# A nanobody against an AMP-dependent synthetase/ligase domain-containing protein

The starting design was a nanobody (VHH) of 116 residues, set against the helices of an AMP-dependent synthetase/ligase domain-containing protein from Planctomycetota. The target sequence may represent a single domain of that protein. All structures and binding changes described here were predicted by computation, and none was observed in an experiment.

Target sequence: MPSDLEQVRTIKSQTLAIIAELTANPKPTYYIDGQTVSWNDYLTNLQATVDWCERKLAGEEPFEIHSQGMT

Starting design: EVQLQASGGGLVQAGGSLRLSCAASRSISKPLVDGWYRQAPGKQRELVASIFSSGLIDYPDSVKGRFAISRDNAENTVYLQMNSLKPEDTAVYYCNTELLNGEEFWGQGTQVTVSS

This is the structural model for those sequences.
Amino acid sequence: MPSDLEQVRTIKSQTLAIIAELTANPKPTYYIDGQTVSWNDYLTNLQATVDWCERKLAGEEPFEIHSQGMT
Amino acid sequence: EVQLQASGGGLVQAGGSLRLSCAASRSISKPLVDGWYRQAPGKQRELVASIFSSGLIDYPDSVKGRFAISRDNAENTVYLQMNSLKPEDTAVYYCNTELLNGEEFWGQGTQVTVSS
């Protein structure tokens, strides 16, 4: 758990840095994981990643609900 | 309903390699993140690899450089390549997918045992 939260904080920080670059120096399209994505779609995915990070940091862990034998 | 099936675990000697697979029962629309977690007896579960739809990939320091996550959308499968395995990597490994809409799916887990 503590190492998971540290990783989530790292992911959030990296994602926020990408969002800052995206807003400061926008391009019409990006090449991500073998696909061309629009600026709007890329930003939407990055914002969803931040929301994911914030849910994990708030202690909301739906994956524990479905993982018998993990407690 | 999407179901995730984790497989590829087993017994391997230290220094060896394994590739875990997490197959989805159908095509997954608009994934946000695929992750691999592990839990050893008496320990808390830990995240060991994540791959986001944004292309971001992250690993904790304990596995960085040894583990590699990848995704094959045509086969609806996420992989975890584990190299230079150590006894400390012994655990049950679980895969997880979360969609953009917040829906979340878990695999049941596959045992990885690394002998010295």

Numbering runs sequentially along each chain and follows no antibody scheme. Target residues are always labelled as such, and all others belong to the binder.

In CDR1, L32 lay against target A48, T49 and W52, and V33 touched the same tryptophan. In CDR2, F52 spanned target I11, T49 and W52, while L56 and D58 leaned on target I11 and D58 hydrogen-bonded to target Q7. E98 of CDR3 packed against target W52, hydrogen-bonded to it and formed a salt bridge with target R55. From the framework, P60 rested on target Q7, Q44 hydrogen-bonded to the backbone of target M1, and L47 made a backbone hydrogen bond to target D4.

## CDR2 and CDR3 along the target helices

The L100M variant ranked about level with the starting design, which remained the running best. In CDR3, leucine had only grazed target N45 and A48, whereas the longer, more flexible methionine settled against both. The closer fit alone brought no clear predicted benefit.

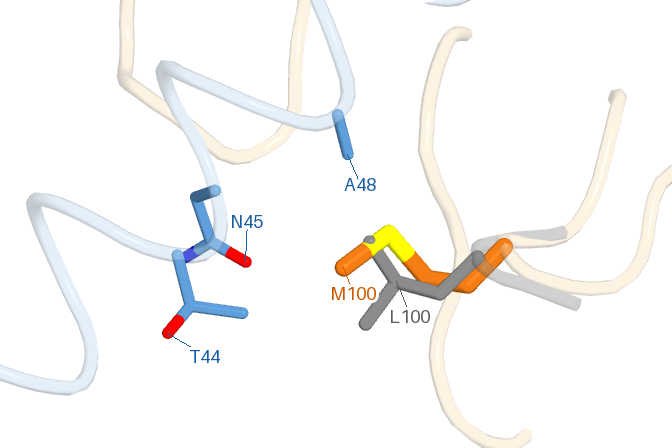
L100M beside target T44, N45 and A48, with the old side chain in gray, the new one in orange and target residues in blue. In every panel, a dashed line is a polar contact in that particular model; the text counts only contacts that most of the models share.

F52Y was predicted to impair binding severely and was discarded. Tyrosine kept the ring's contacts with target I11 and W52 but lost target T49, and a new backbone hydrogen bond from S54 to target Y42 did not compensate. The added hydroxyl was probably hard to accommodate in this largely nonpolar site.

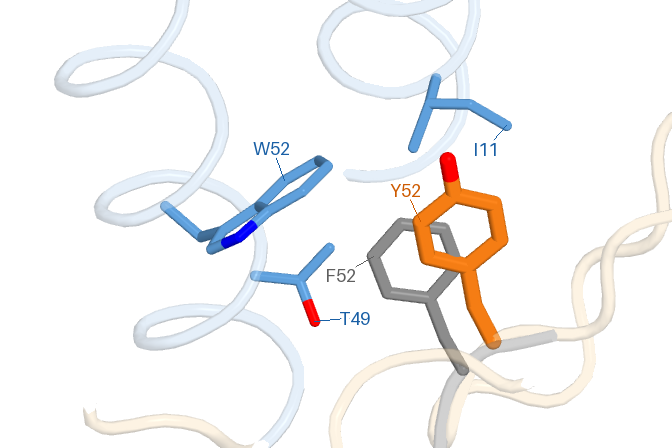
F52Y with target I11, T49 and W52.

L56I+L100M+E104Q ranked higher and became the running best. In CDR2, isoleucine exchanged leucine's contact with target I11 for target T15 and I18. M100 again met target N45 and A48, while CDR3 position 104 stayed at the fringe of target K56. Elsewhere, S54 gained packing against target N45 and a hydrogen bond to target T49, and E98 gained a salt bridge with target K56. Since L100M alone had made little difference, better seating of CDR2 by isoleucine is plausible, but the variant did not separate the edits.

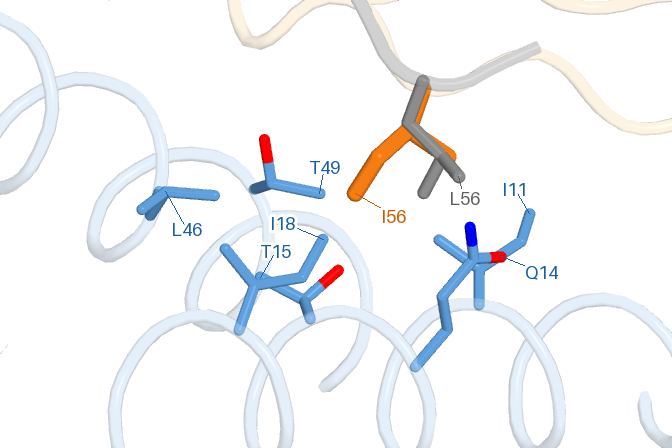
L56I among target I11, Q14, T15, I18, L46 and T49.

With Y59G, the design ranked lower, and the edit was dropped. Neither residue at this CDR2 position made much contact with target Q7, yet neighboring D58 lost its hydrogen bond to that glutamine. Tyrosine may have supported the local structure of the binder in a way that glycine could not.

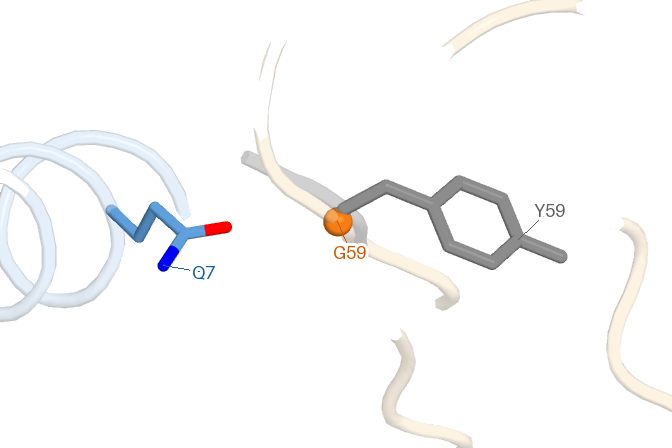
Y59G near target Q7.

F52Y+D58L+E98M ranked far below the running best. The original residues had supplied aromatic packing, hydrogen bonds to target Q7 and W52, and salt bridges with target R55 and K56. The variant could not be placed reliably on the target, so its contacts were unknown. F52Y had been damaging alone, but the share of each edit here could not be determined.

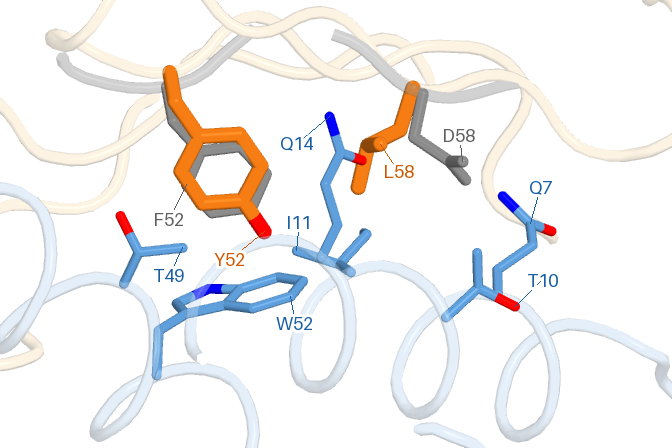
F52Y and D58L, laid onto the earlier design's pose, with target Q7, T10, I11, Q14, T49 and W52.

## The CDR2 turn near target N45

S53V was predicted to improve binding and was carried forward. Serine had scarcely reached target I32 and N45. Valine packed against target N45, while M100 gave up its own contact there. Replacing a polar hydroxyl with a small nonpolar group may have mattered as much as the new packing.

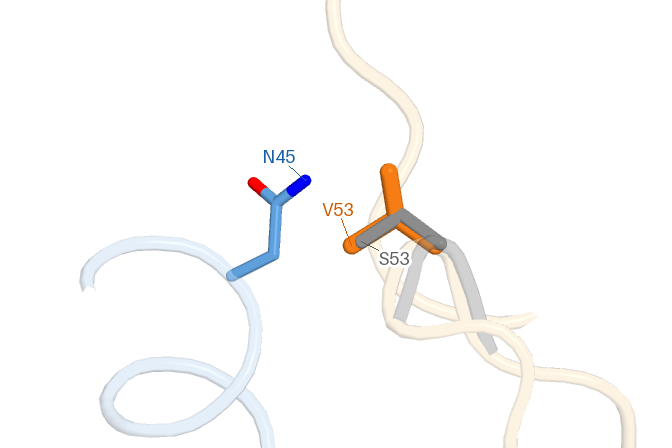
S53V beside target N45.

The S54I variant ranked lower and was set aside. Serine had fitted against target N45 and L46 while hydrogen-bonding to target T49. Isoleucine touched a wider surface, comprising target T15, Y42, N45, L46 and T49, but its side chain could form no hydrogen bond. L32 gained contact with target T49 and M100 with target N45, while L47 lost its backbone bond to target D4. A small polar residue apparently suited this site better than extra packing did.

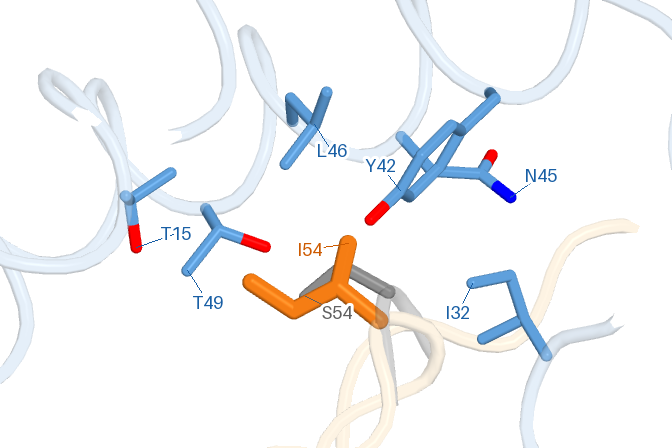
S54I among target T15, I32, Y42, N45, L46 and T49.

## CDR2 across target Q7, I11 and T49

D58N ranked higher, giving a new running best. Asparagine kept the contact with target I11 but lacked aspartate's hydrogen bond to target Q7. That glutamine instead gained packing and a backbone hydrogen bond with framework L47. Because aspartate and asparagine are similar in size, the benefit may have come from removing a charge, which is costly to shield from water, beside the nonpolar target I11.

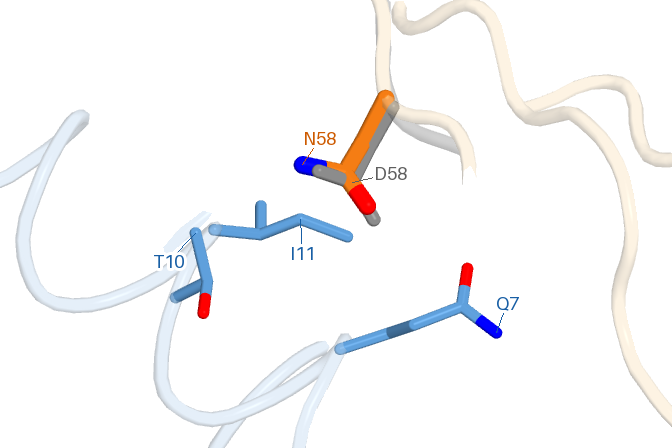
D58N with target Q7, T10 and I11.

For F52S, the prediction was a large impairment of binding, so phenylalanine stayed. Where the ring had spanned target I11, T49 and W52, serine hardly reached even target T49. The hydrogen bonds from S54 to target T49 and from L47 to target Q7 also disappeared, although N58 picked up a bond to target Q7 and contact with target T10. Losing the ring probably left a hollow in the middle of the interface.

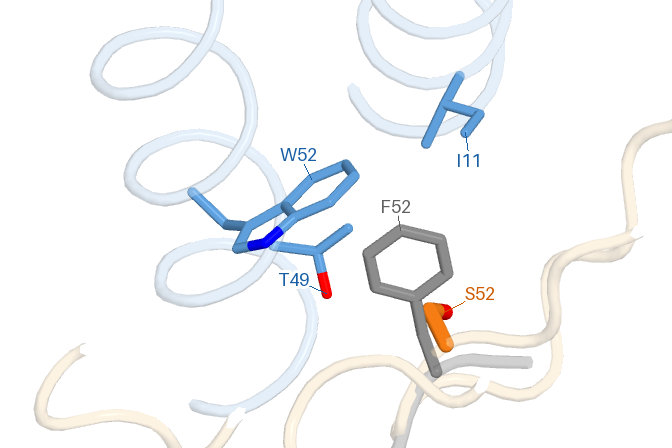
F52S with target I11, T49 and W52.

V53A left the ranking essentially unchanged, and the running best kept valine. Alanine gave up the packing against target N45 and, like the original serine, only brushed target I32 and N45. That packing therefore seems an unlikely explanation for valine's earlier advantage. A preference for a small nonpolar residue over serine would fit both results.

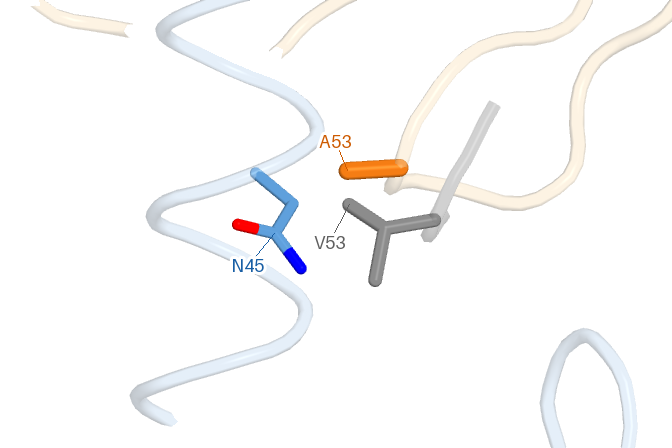
V53A beside target N45.

N58V was predicted neither to improve nor to impair binding appreciably, and asparagine was retained. Valine extended the packing from target I11 to target Q7 and T10. The similar performance of an amide and a hydrocarbon supported the inference that being uncharged mattered more here than any particular contact.

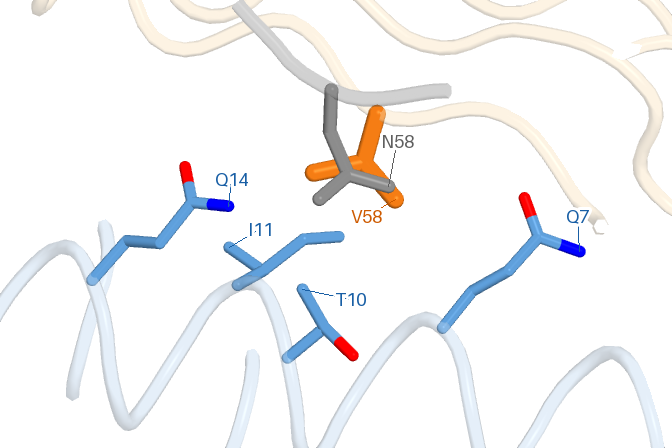
N58V with target Q7, T10, I11 and Q14.

S54R+N58D+M100Y ranked far lower and was not kept. The binder shifted on the target. R54 left serine's site at target N45, L46 and T49 to lie against target I32 and V37 and hydrogen-bond to target Q35. D58 recovered its bond to target Q7, and Y100 kept target A48 while adding packing and a hydrogen bond at target N45. I56 gained target Q14, but V53 lost target N45 and L47 lost its bond to target Q7. Both the bulk at position 54 and the restored charge at 58 could have contributed to the decline.

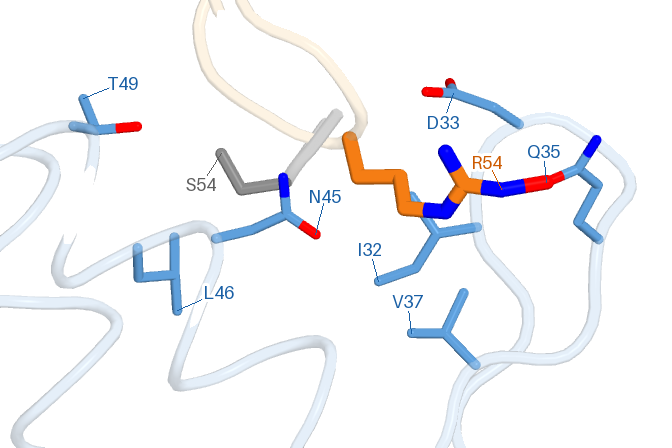
S54R among target I32, D33, Q35, V37, N45, L46 and T49.

Y59T was predicted to impair binding, leaving the running best unchanged. Threonine, like tyrosine, made only glancing contact with target Q7, and N58 gained a hydrogen bond to that residue. These contacts did not explain the result. Taken with Y59G, it suggested a structural role for tyrosine within the binder.

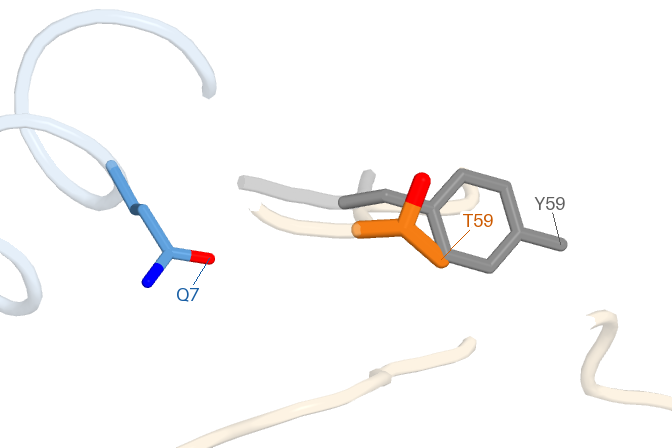
Y59T near target Q7.

The I56T variant ranked far lower, and isoleucine stayed. Isoleucine had rested against target T15 and I18, whereas threonine only skimmed these and target Q14. S54 lost its hydrogen bond to target T49, and L47 lost both its bond and its packing at target Q7. Threonine shares isoleucine's branching but is shorter and polar, so nonpolar reach appeared to be what held this part of CDR2 in place.

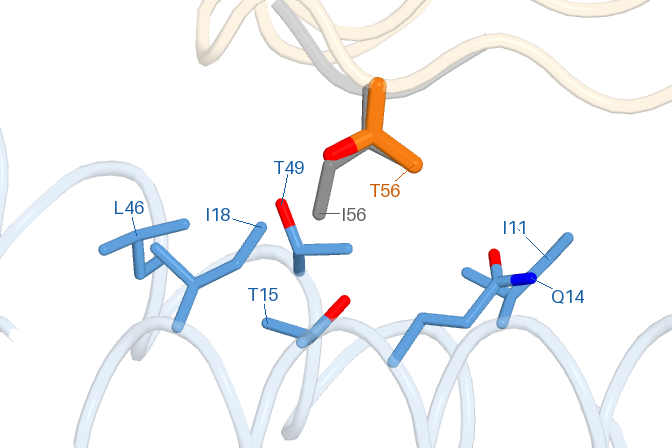
I56T among target I11, Q14, T15, I18, L46 and T49.

## The loops around target W52

E98S was predicted to impair binding greatly and was discarded. Glutamate had hydrogen-bonded to target W52 and paired with the positive charges of target R55 and K56. With serine, no dependable binding arrangement emerged. A short, neutral side chain presumably could not replace this polar anchor.

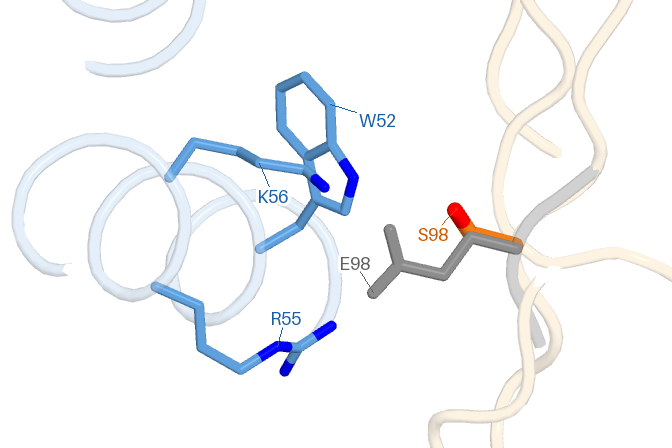
E98S, laid onto the earlier design's pose, with target W52, R55 and K56.

With F52A, the design ranked much lower, and phenylalanine was retained. Alanine still met target T49 but fell short of target I11 and W52, while N58 gained a hydrogen bond to target Q7. Alongside the tyrosine and serine variants, this suggested that the site called for a side chain both large and nonpolar.

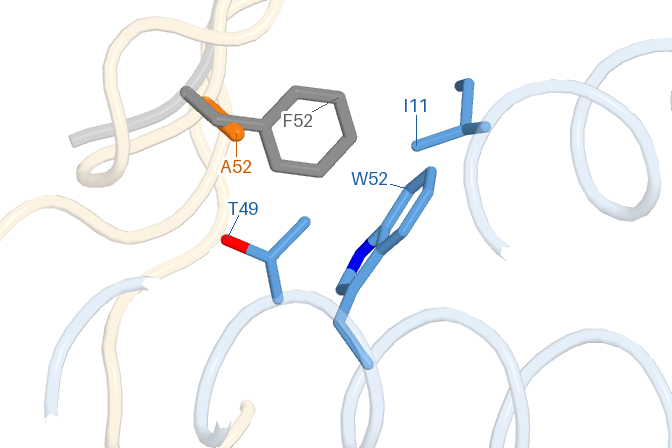
F52A with target I11, T49 and W52.

L32F+V53I+G55R ranked far below the running best and was not kept. F32 added target T49 to leucine's contacts with target A48 and W52, and I53 stayed against target N45. In CDR2, glycine had barely reached target I32, while the binder's new R55 packed against target I32 and D33 and formed a salt bridge with the latter. I56 also gained target L46, and N58 a hydrogen bond to target Q7. The added contacts did not account for the decline. Crowding or the loss of glycine's backbone freedom might have, but no single edit could be blamed.

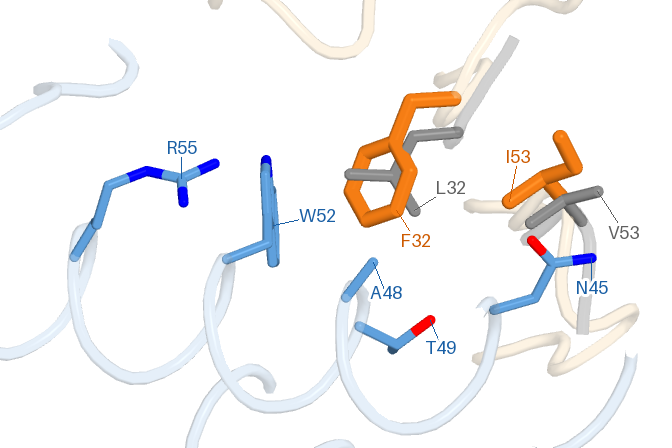
L32F and V53I with target N45, A48, T49, W52 and R55.

## The whole interface

The best design overall carried S53V+L56I+D58N+L100M+E104Q and ranked far higher than the start. Its interface was predicted with confidence and included a salt bridge from framework R71 to target D33.

Final design: EVQLQASGGGLVQAGGSLRLSCAASRSISKPLVDGWYRQAPGKQRELVASIFVSGIINYPDSVKGRFAISRDNAENTVYLQMNSLKPEDTAVYYCNTELMNGEQFWGQGTQVTVSS

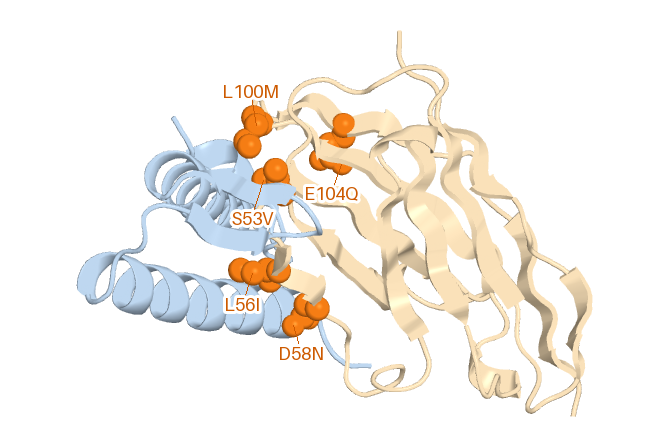
The final complex, with the target in pale blue, the binder in pale orange and the side chains that differ from the start as orange spheres.

The predictions favored an interface carried by F52, I56 and E98. These supplied a nonpolar ring between target I11, T49 and W52, a branched hydrocarbon against target T15 and I18, and an acid reaching target W52, R55 and K56. Around them, the preferred residues were a small nonpolar one at 53, a serine able to hydrogen-bond to target T49 at 54, an uncharged one at 58 and tyrosine at 59. The changes to avoid, on the same predictions, were shrinking F52 or adding a hydroxyl to it, placing short polar residues at 56 or 98, and enlarging 54. Extra contacts alone were a poor guide to a higher rank.